# Side-chain swaps in a minibinder against TusB

The surface covered by this minibinder is formed by helices and adjoining loops of TusB, a sulfur transfer complex subunit from *Buchnera aphidicola*. It sets exposed phenylalanines and aliphatic side chains among lysines, a histidine and a glutamate. All structures and outcomes described here are computed, and none is measured.

Target sequence: MLHILLHSPYKISIKSLLSLSSETDDLVCIQDGVILGIKNNIYFKKIHFFFKIIYFLEDDLYARGLYKFILKSDKIIDYNCFVKLTAKHKKSITW

Starting binder: MSEEEKERLVRELVKEFLSDLPKSLQERAIKMLLRRVEKMSFEEMVERFPEIFDDVDEAIKRLNN

Predicted starting complex, target first:
Amino acid sequence: MLHILLHSPYKISIKSLLSLSSETDDLVCIQDGVILGIKNNIYFKKIHFFFKIIYFLEDDLYARGLYKFILKSDKIIDYNCFVKLTAKHKKSITW
Amino acid sequence: MSEEEKERLVRELVKEFLSDLPKSLQERAIKMLLRRVEKMSFEEMVERFPEIFDDVDEAIKRLNN
Repeated sequence: MLHILLHSPYKISIKSLLSLSSETDDLVCIQDGVILGIKNNIYFKKIHFFFKIIYFLEDDLYARGLYKFILKSDKIIDYNCFVKLTAKHKKSITW
Repeated sequence: MSEEEKERLVRELVKEFLSDLPKSLQERAIKMLLRRVEKMSFEEMVERFPEIFDDVDEAIKRLNN
């Protein structure tokens, strides 16, 4: 299942997101969700225990001036890659 | 590192960083992480999961007393 984070991690229940996650799930952060990828975010480290790969939409990072603050280890994707990621999974849930 | 040493390390990291979550979520994190790093060297674990394994010195010290 694909988890699509649209809202700031501070405005959603991280516990609920983690509870619904499974080992095969991917997480993609778009819109305000890209805030998750900033170093020293309190949820950053917790989320990595539960998700093998976390993706961040490049356009939304640029729109918020956050691109240069993203750690090298995070996966920054363009819109075409985002579309492929959504097609890879049969089900998605938005946060 | 042995698979037993990995389990002890992973449990210490979960205790350090996830202690505010319910115990059931902590145990899920342990099981999921152990599957992800199964048969990996420690160097490979740090390379692939730096957000988790980049600073483990204190946890390792606690395991060794």

The starting design is the first running best, and every swap is made in the binder.

## 1. M32I and E51G

In the M32I/E51G variant, the predicted interaction with the target is strengthened. In helix 2, I32 keeps methionine's contact with target E23 but loses target F50. In helix 4, G51 gives up contacts with target F44, H48 and S73, but also removes a negative charge near target D74. Relief of that repulsion may help, although neither swap is isolated. Both are carried forward.

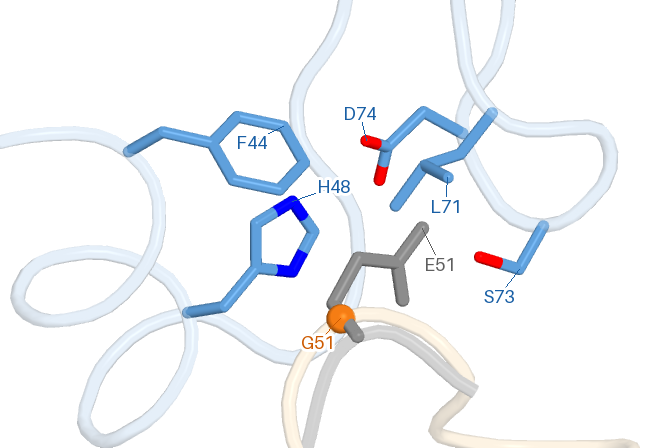
E51G beside target F44, H48, S73 and D74, with the old side chain gray, the new one orange and target residues blue. The close-ups each come from a single predicted structure, whose polar contacts are dashed; the text counts only contacts that most of the models share.

## 2. F17I, G51E and D54E

Following F17I, G51E and D54E, this binder is expected to bind far less tightly than the running best. I17, in helix 1, adds target K46 to its contacts, and E51 meets target F44 and pairs with K72. The longer E54 loses aspartate's salt bridge to target K45, a possible cost. The swaps are discarded.

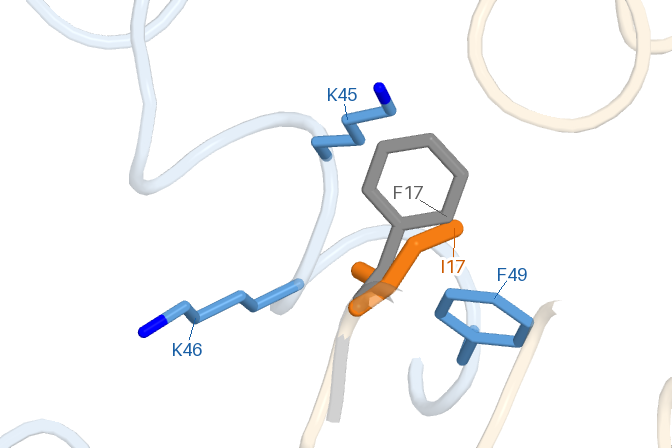
F17I beside target K45, K46 and F49.

## 3. R28F, A29V and F49W

Judged against the running best, R28F, A29V and F49W confer greatly diminished predicted binding. In the running best, helix 2 residue R28 hydrogen-bonds to target L18, S19 and S21, A29 touches target F50, and the binder's loop residue F49 meets target K52. Phenylalanine cannot make those bonds, and the other swaps add bulk. The variant cannot be placed reliably, so the cause is uncertain, and it is dropped.

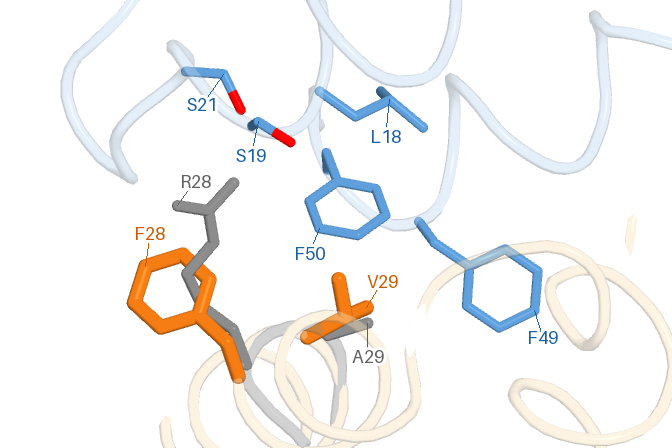
R28F and A29V laid onto the earlier pose, near target L18, S19, S21, F49 and F50.

## 4. L21S, L25A and R36A

In the L21S/L25A/R36A variant, the modelled interaction is severely weakened, and no dependable complex emerges. The swaps shorten loop residue L21, which grazes target L18 and F50, and helix 2 residue L25, which rests against both. They also remove R36's hydrogen bond to the target F50 backbone. Lost hydrophobic cover and polar anchoring plausibly combine, and the running best stands.

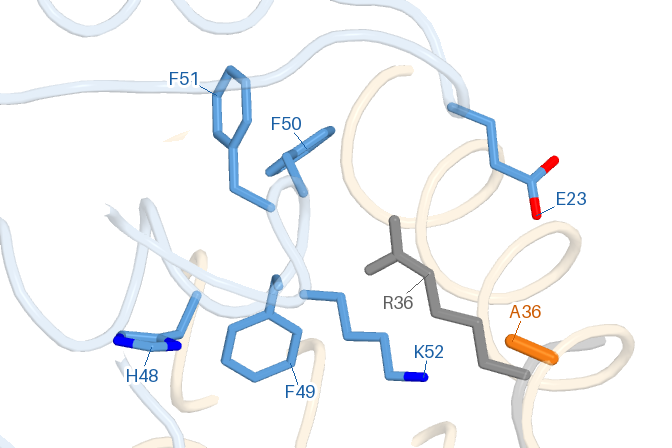
R36A laid onto the earlier pose, near target E23, F49, F50 and K52.

## 5. F17Y, P50D and G51K

Following F17Y, P50D and G51K, this binder is predicted to bind less tightly. Y17 retains target K45 and F49 and reaches I42. In helix 4, however, D50 loses proline's contact with target S73, and K51 loses the backbone hydrogen bond to target K45. These losses may outweigh the gain, and none of the swaps is kept.

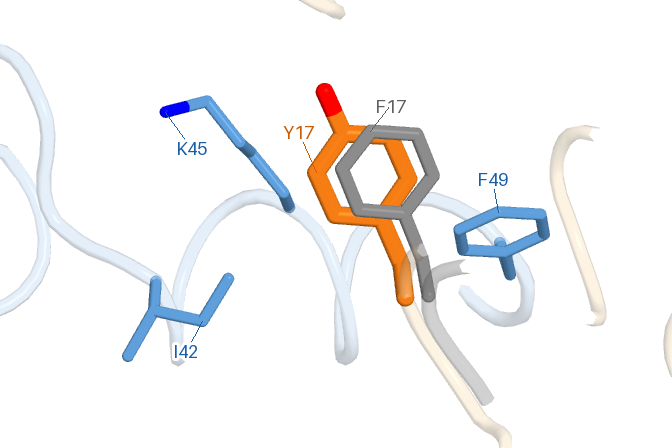
F17Y beside target I42, K45 and F49.

## 6. L25D, R28M and A29E

Judged against the running best, L25D, R28M and A29E confer much poorer predicted binding, with no trustworthy placement. Carboxylates replace side chains lying against target L18 and F50, while methionine removes R28's hydrogen bonds. Burying charge against this nonpolar patch is probably costly, and the variant is set aside.

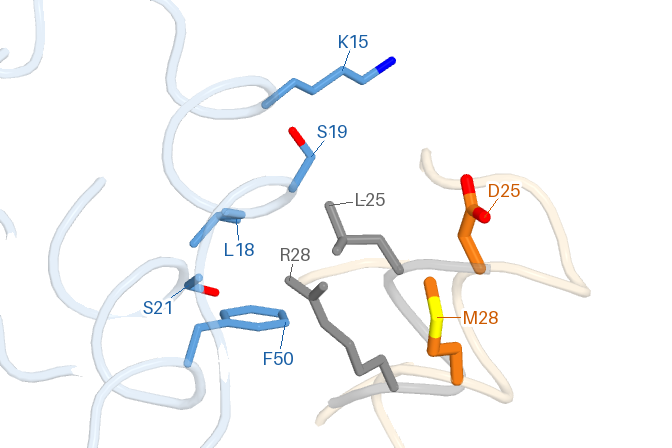
R28M and L25D near target K15, L18, S19, S21 and F50.

## 7. F17I, A29G and G51E

In the F17I/A29G/G51E variant, the computed interaction is strengthened. I17 trades target F49 for packing and a backbone hydrogen bond at K46, and E51 meets target F44. G29 only brushes target F49 and F50, while binder I32 gains contact with the latter.

Variant 2 shares F17I and G51E, so the contrast points to A29G, to retaining D54, or to both. Glycine may leave room for the target's rings. This variant becomes the running best.

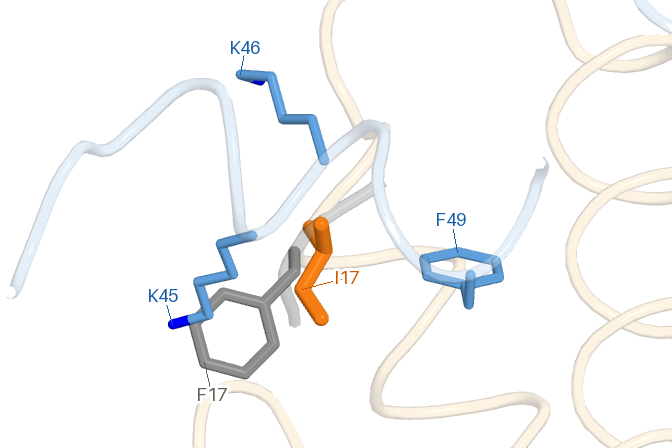
F17I beside target K45, K46 and F49.

## 8. G29F, F49T and I52H

Following G29F, F49T and I52H, this binder is expected to bind much less tightly, and its position is unresolved. F29 may crowd target F49 and F50. The other swaps put polar groups where binder F49 meets target H48, and where I52, in helix 4, meets target H48 and F49. None is retained.

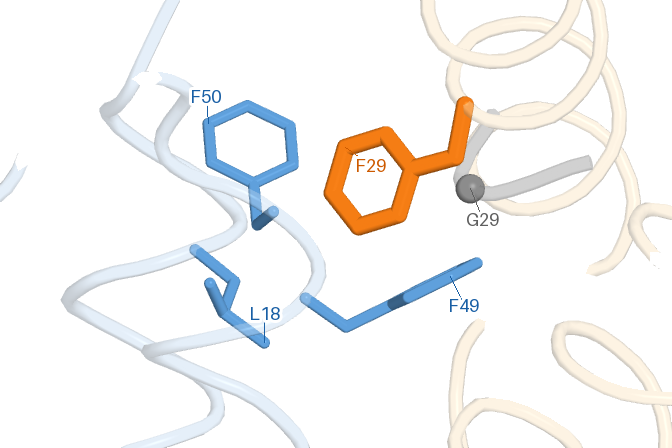
G29F near target L18, F49 and F50.

## 9. L21Y, R28N and A59V

Judged against the running best, L21Y, R28N and A59V confer improved predicted binding. Where leucine meets only target K15, Y21 spans I14, K15 and K46, and its ring plausibly suits the lysines' aliphatic stems. N28 gives up arginine's hydrogen bonds, so these appear dispensable here. V59, in helix 5, makes no lasting target contact. Elsewhere, binder R48 and E51 gain hydrogen bonds to target H48. All three swaps carry forward, their separate contributions unknown.

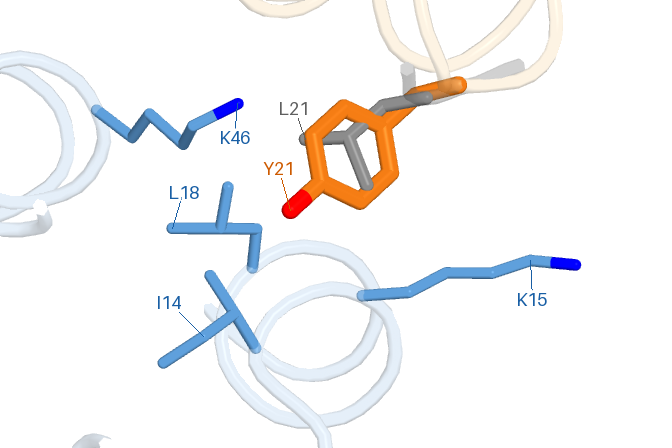
L21Y beside target I14, K15, L18 and K46.

## 10. L18W, P22T and G29N

In the L18W/P22T/G29N variant, the predicted interaction is greatly weakened, leaving no credible binding geometry. Binder L18, in helix 1, fits against target K46 and F50, and loop residue P22 against target K15. Added bulk at 18 and 29 may cause crowding, while losing proline may loosen the loop. The running best is unchanged.

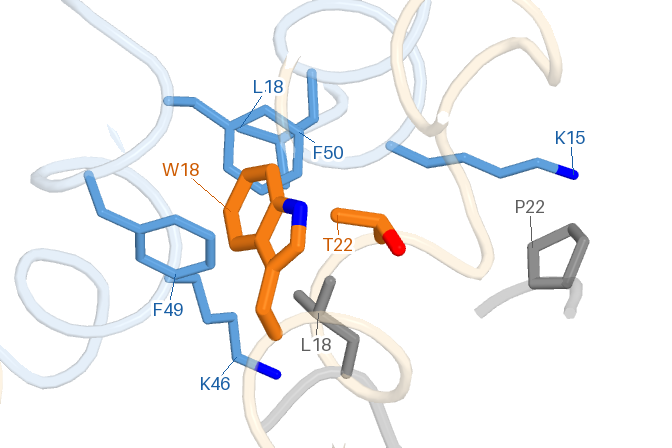
L18W and P22T laid onto the earlier pose, near target K15, L18, K46, F49 and F50.

## 11. I32L and E51L

Following I32L and E51L, this binder is predicted to bind less tightly. L32 keeps target E23 and F50 but loses F49. L51 still lies against target F44 and K45 but cannot hydrogen-bond to H48, and binder R48's bond to that histidine also disappears. Either swap could be responsible, and both are discarded.

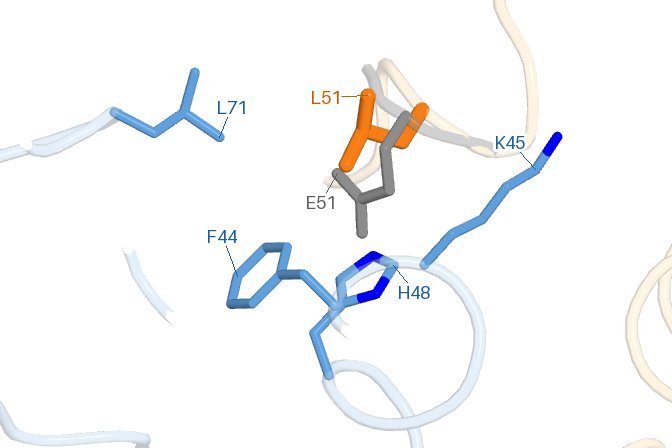
E51L beside target F44, K45, H48 and L71.

## 12. Y21W, I32L and R48S

Judged against the running best, Y21W, I32L and R48S confer sharply diminished predicted binding. W21 keeps tyrosine's partners and adds target L18. L32 again loses target F49, and S48, in helix 3, forfeits the hydrogen bond to target H48. The larger ring apparently cannot compensate, and the variant is dropped.

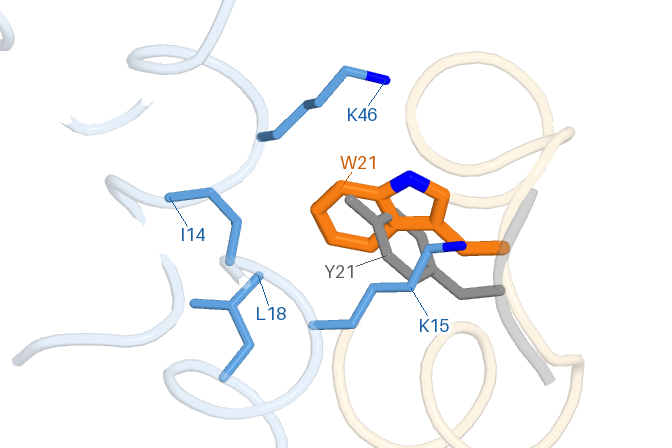
Y21W beside target I14, K15, L18 and K46.

## 13. L25F and F49L

In the L25F/F49L variant, the modelled interaction is much weaker. F25 leaves target L18 and F50 for S19, and L49 keeps target F49 but loses H48. The binder shifts, and its helix 1 loses contacts with target K45 and K46. The ring at 25 may be too large for leucine's niche. Neither swap is kept.

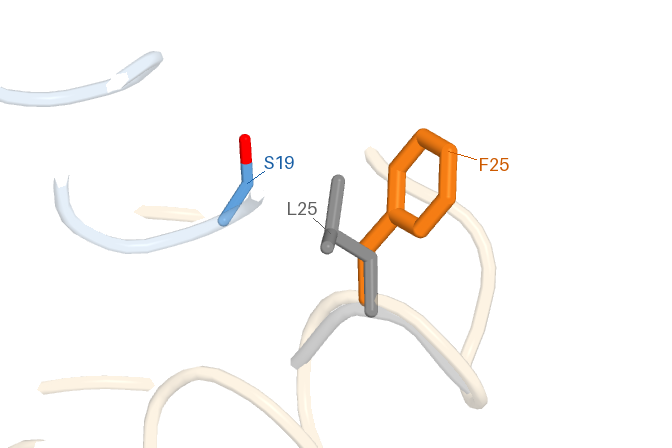
L25F beside target S19, with the old binder laid onto the new pose.

## 14. L33D, R36Y and E51K

Following L33D, R36Y and E51K, this binder is expected to bind far less tightly, and no reliable arrangement is found. D33 puts charge where leucine, in helix 2, meets target F49. Y36 removes the guanidinium that bonds to the backbone of target E23, F49 and F50, and K51 reverses the charge beside target K45 and H48. Each could contribute, and the running best stands.

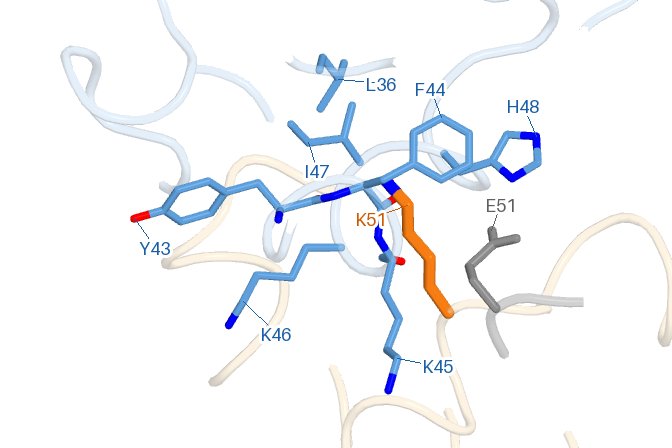
E51K laid onto the earlier pose, near target F44, K45, K46 and H48.

## 15. Y21L, G29A and I32L

Judged against the running best, Y21L, G29A and I32L confer greatly diminished predicted binding. L21 loses target I14 and K46 while gaining F50. A29 presses on target F49 and F50, and L32 loses the former. Binder I17 and R36 lose hydrogen bonds to target K46 and E23 respectively, suggesting a subtly altered fit. The swaps are discarded.

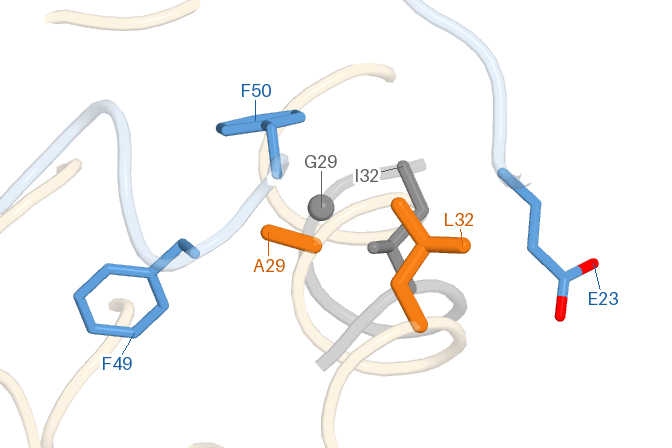
I32L and G29A beside target E23, F49 and F50.

## 16. I17E, G29W and I32V

In the I17E/G29W/I32V variant, the predicted interaction is severely weakened, and the binder's placement is uncertain. E17 could pair with target K45 or K46 but sacrifices isoleucine's packing there. W29 probably crowds target F49 and F50, while V32 shortens a side chain touching both. The variant is not retained.

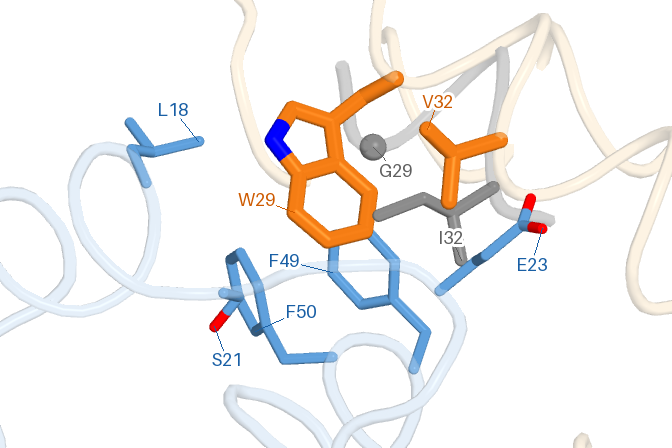
G29W and I32V near target L18, E23, F49 and F50.

## The resulting design and the target's preferences

Variant 9 is the best design overall, with a confidently modelled interface and predicted binding far better than the start. It carries F17I, L21Y, R28N, A29G, M32I and A59V, with E51 restored.

Final binder: MSEEEKERLVRELVKEILSDYPKSLQENGIKILLRRVEKMSFEEMVERFPEIFDDVDEVIKRLNN

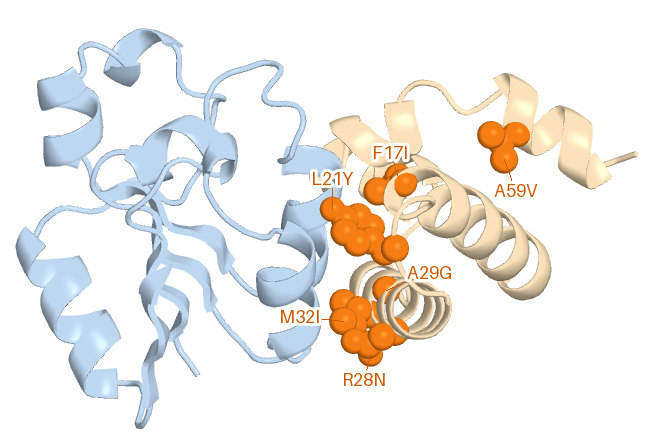
The final complex, with the target pale blue, the binder pale orange and side chains that differ from the start as orange spheres.

The predictions favor covering target F49 and F50 with aliphatic side chains, supplied by binder V14, L18, L25, I32, L33 and I52, with glycine leaving space at 29. They also favor packing along target K15, K45 and K46 through binder I17, Y21 and P22. Polar anchors complete the interface: binder R35 pairs with target E23, R36 bonds to the target backbone, and R48 and E51 bond to target H48, which binder F49 also contacts.

The predictions disfavor bulk at binder positions 18, 25 and 29, acidic residues against the phenylalanines, leucine at 32, and loss of R36 or the bonds to target H48. Because the swaps come in groups, these preferences remain inferences about individual positions.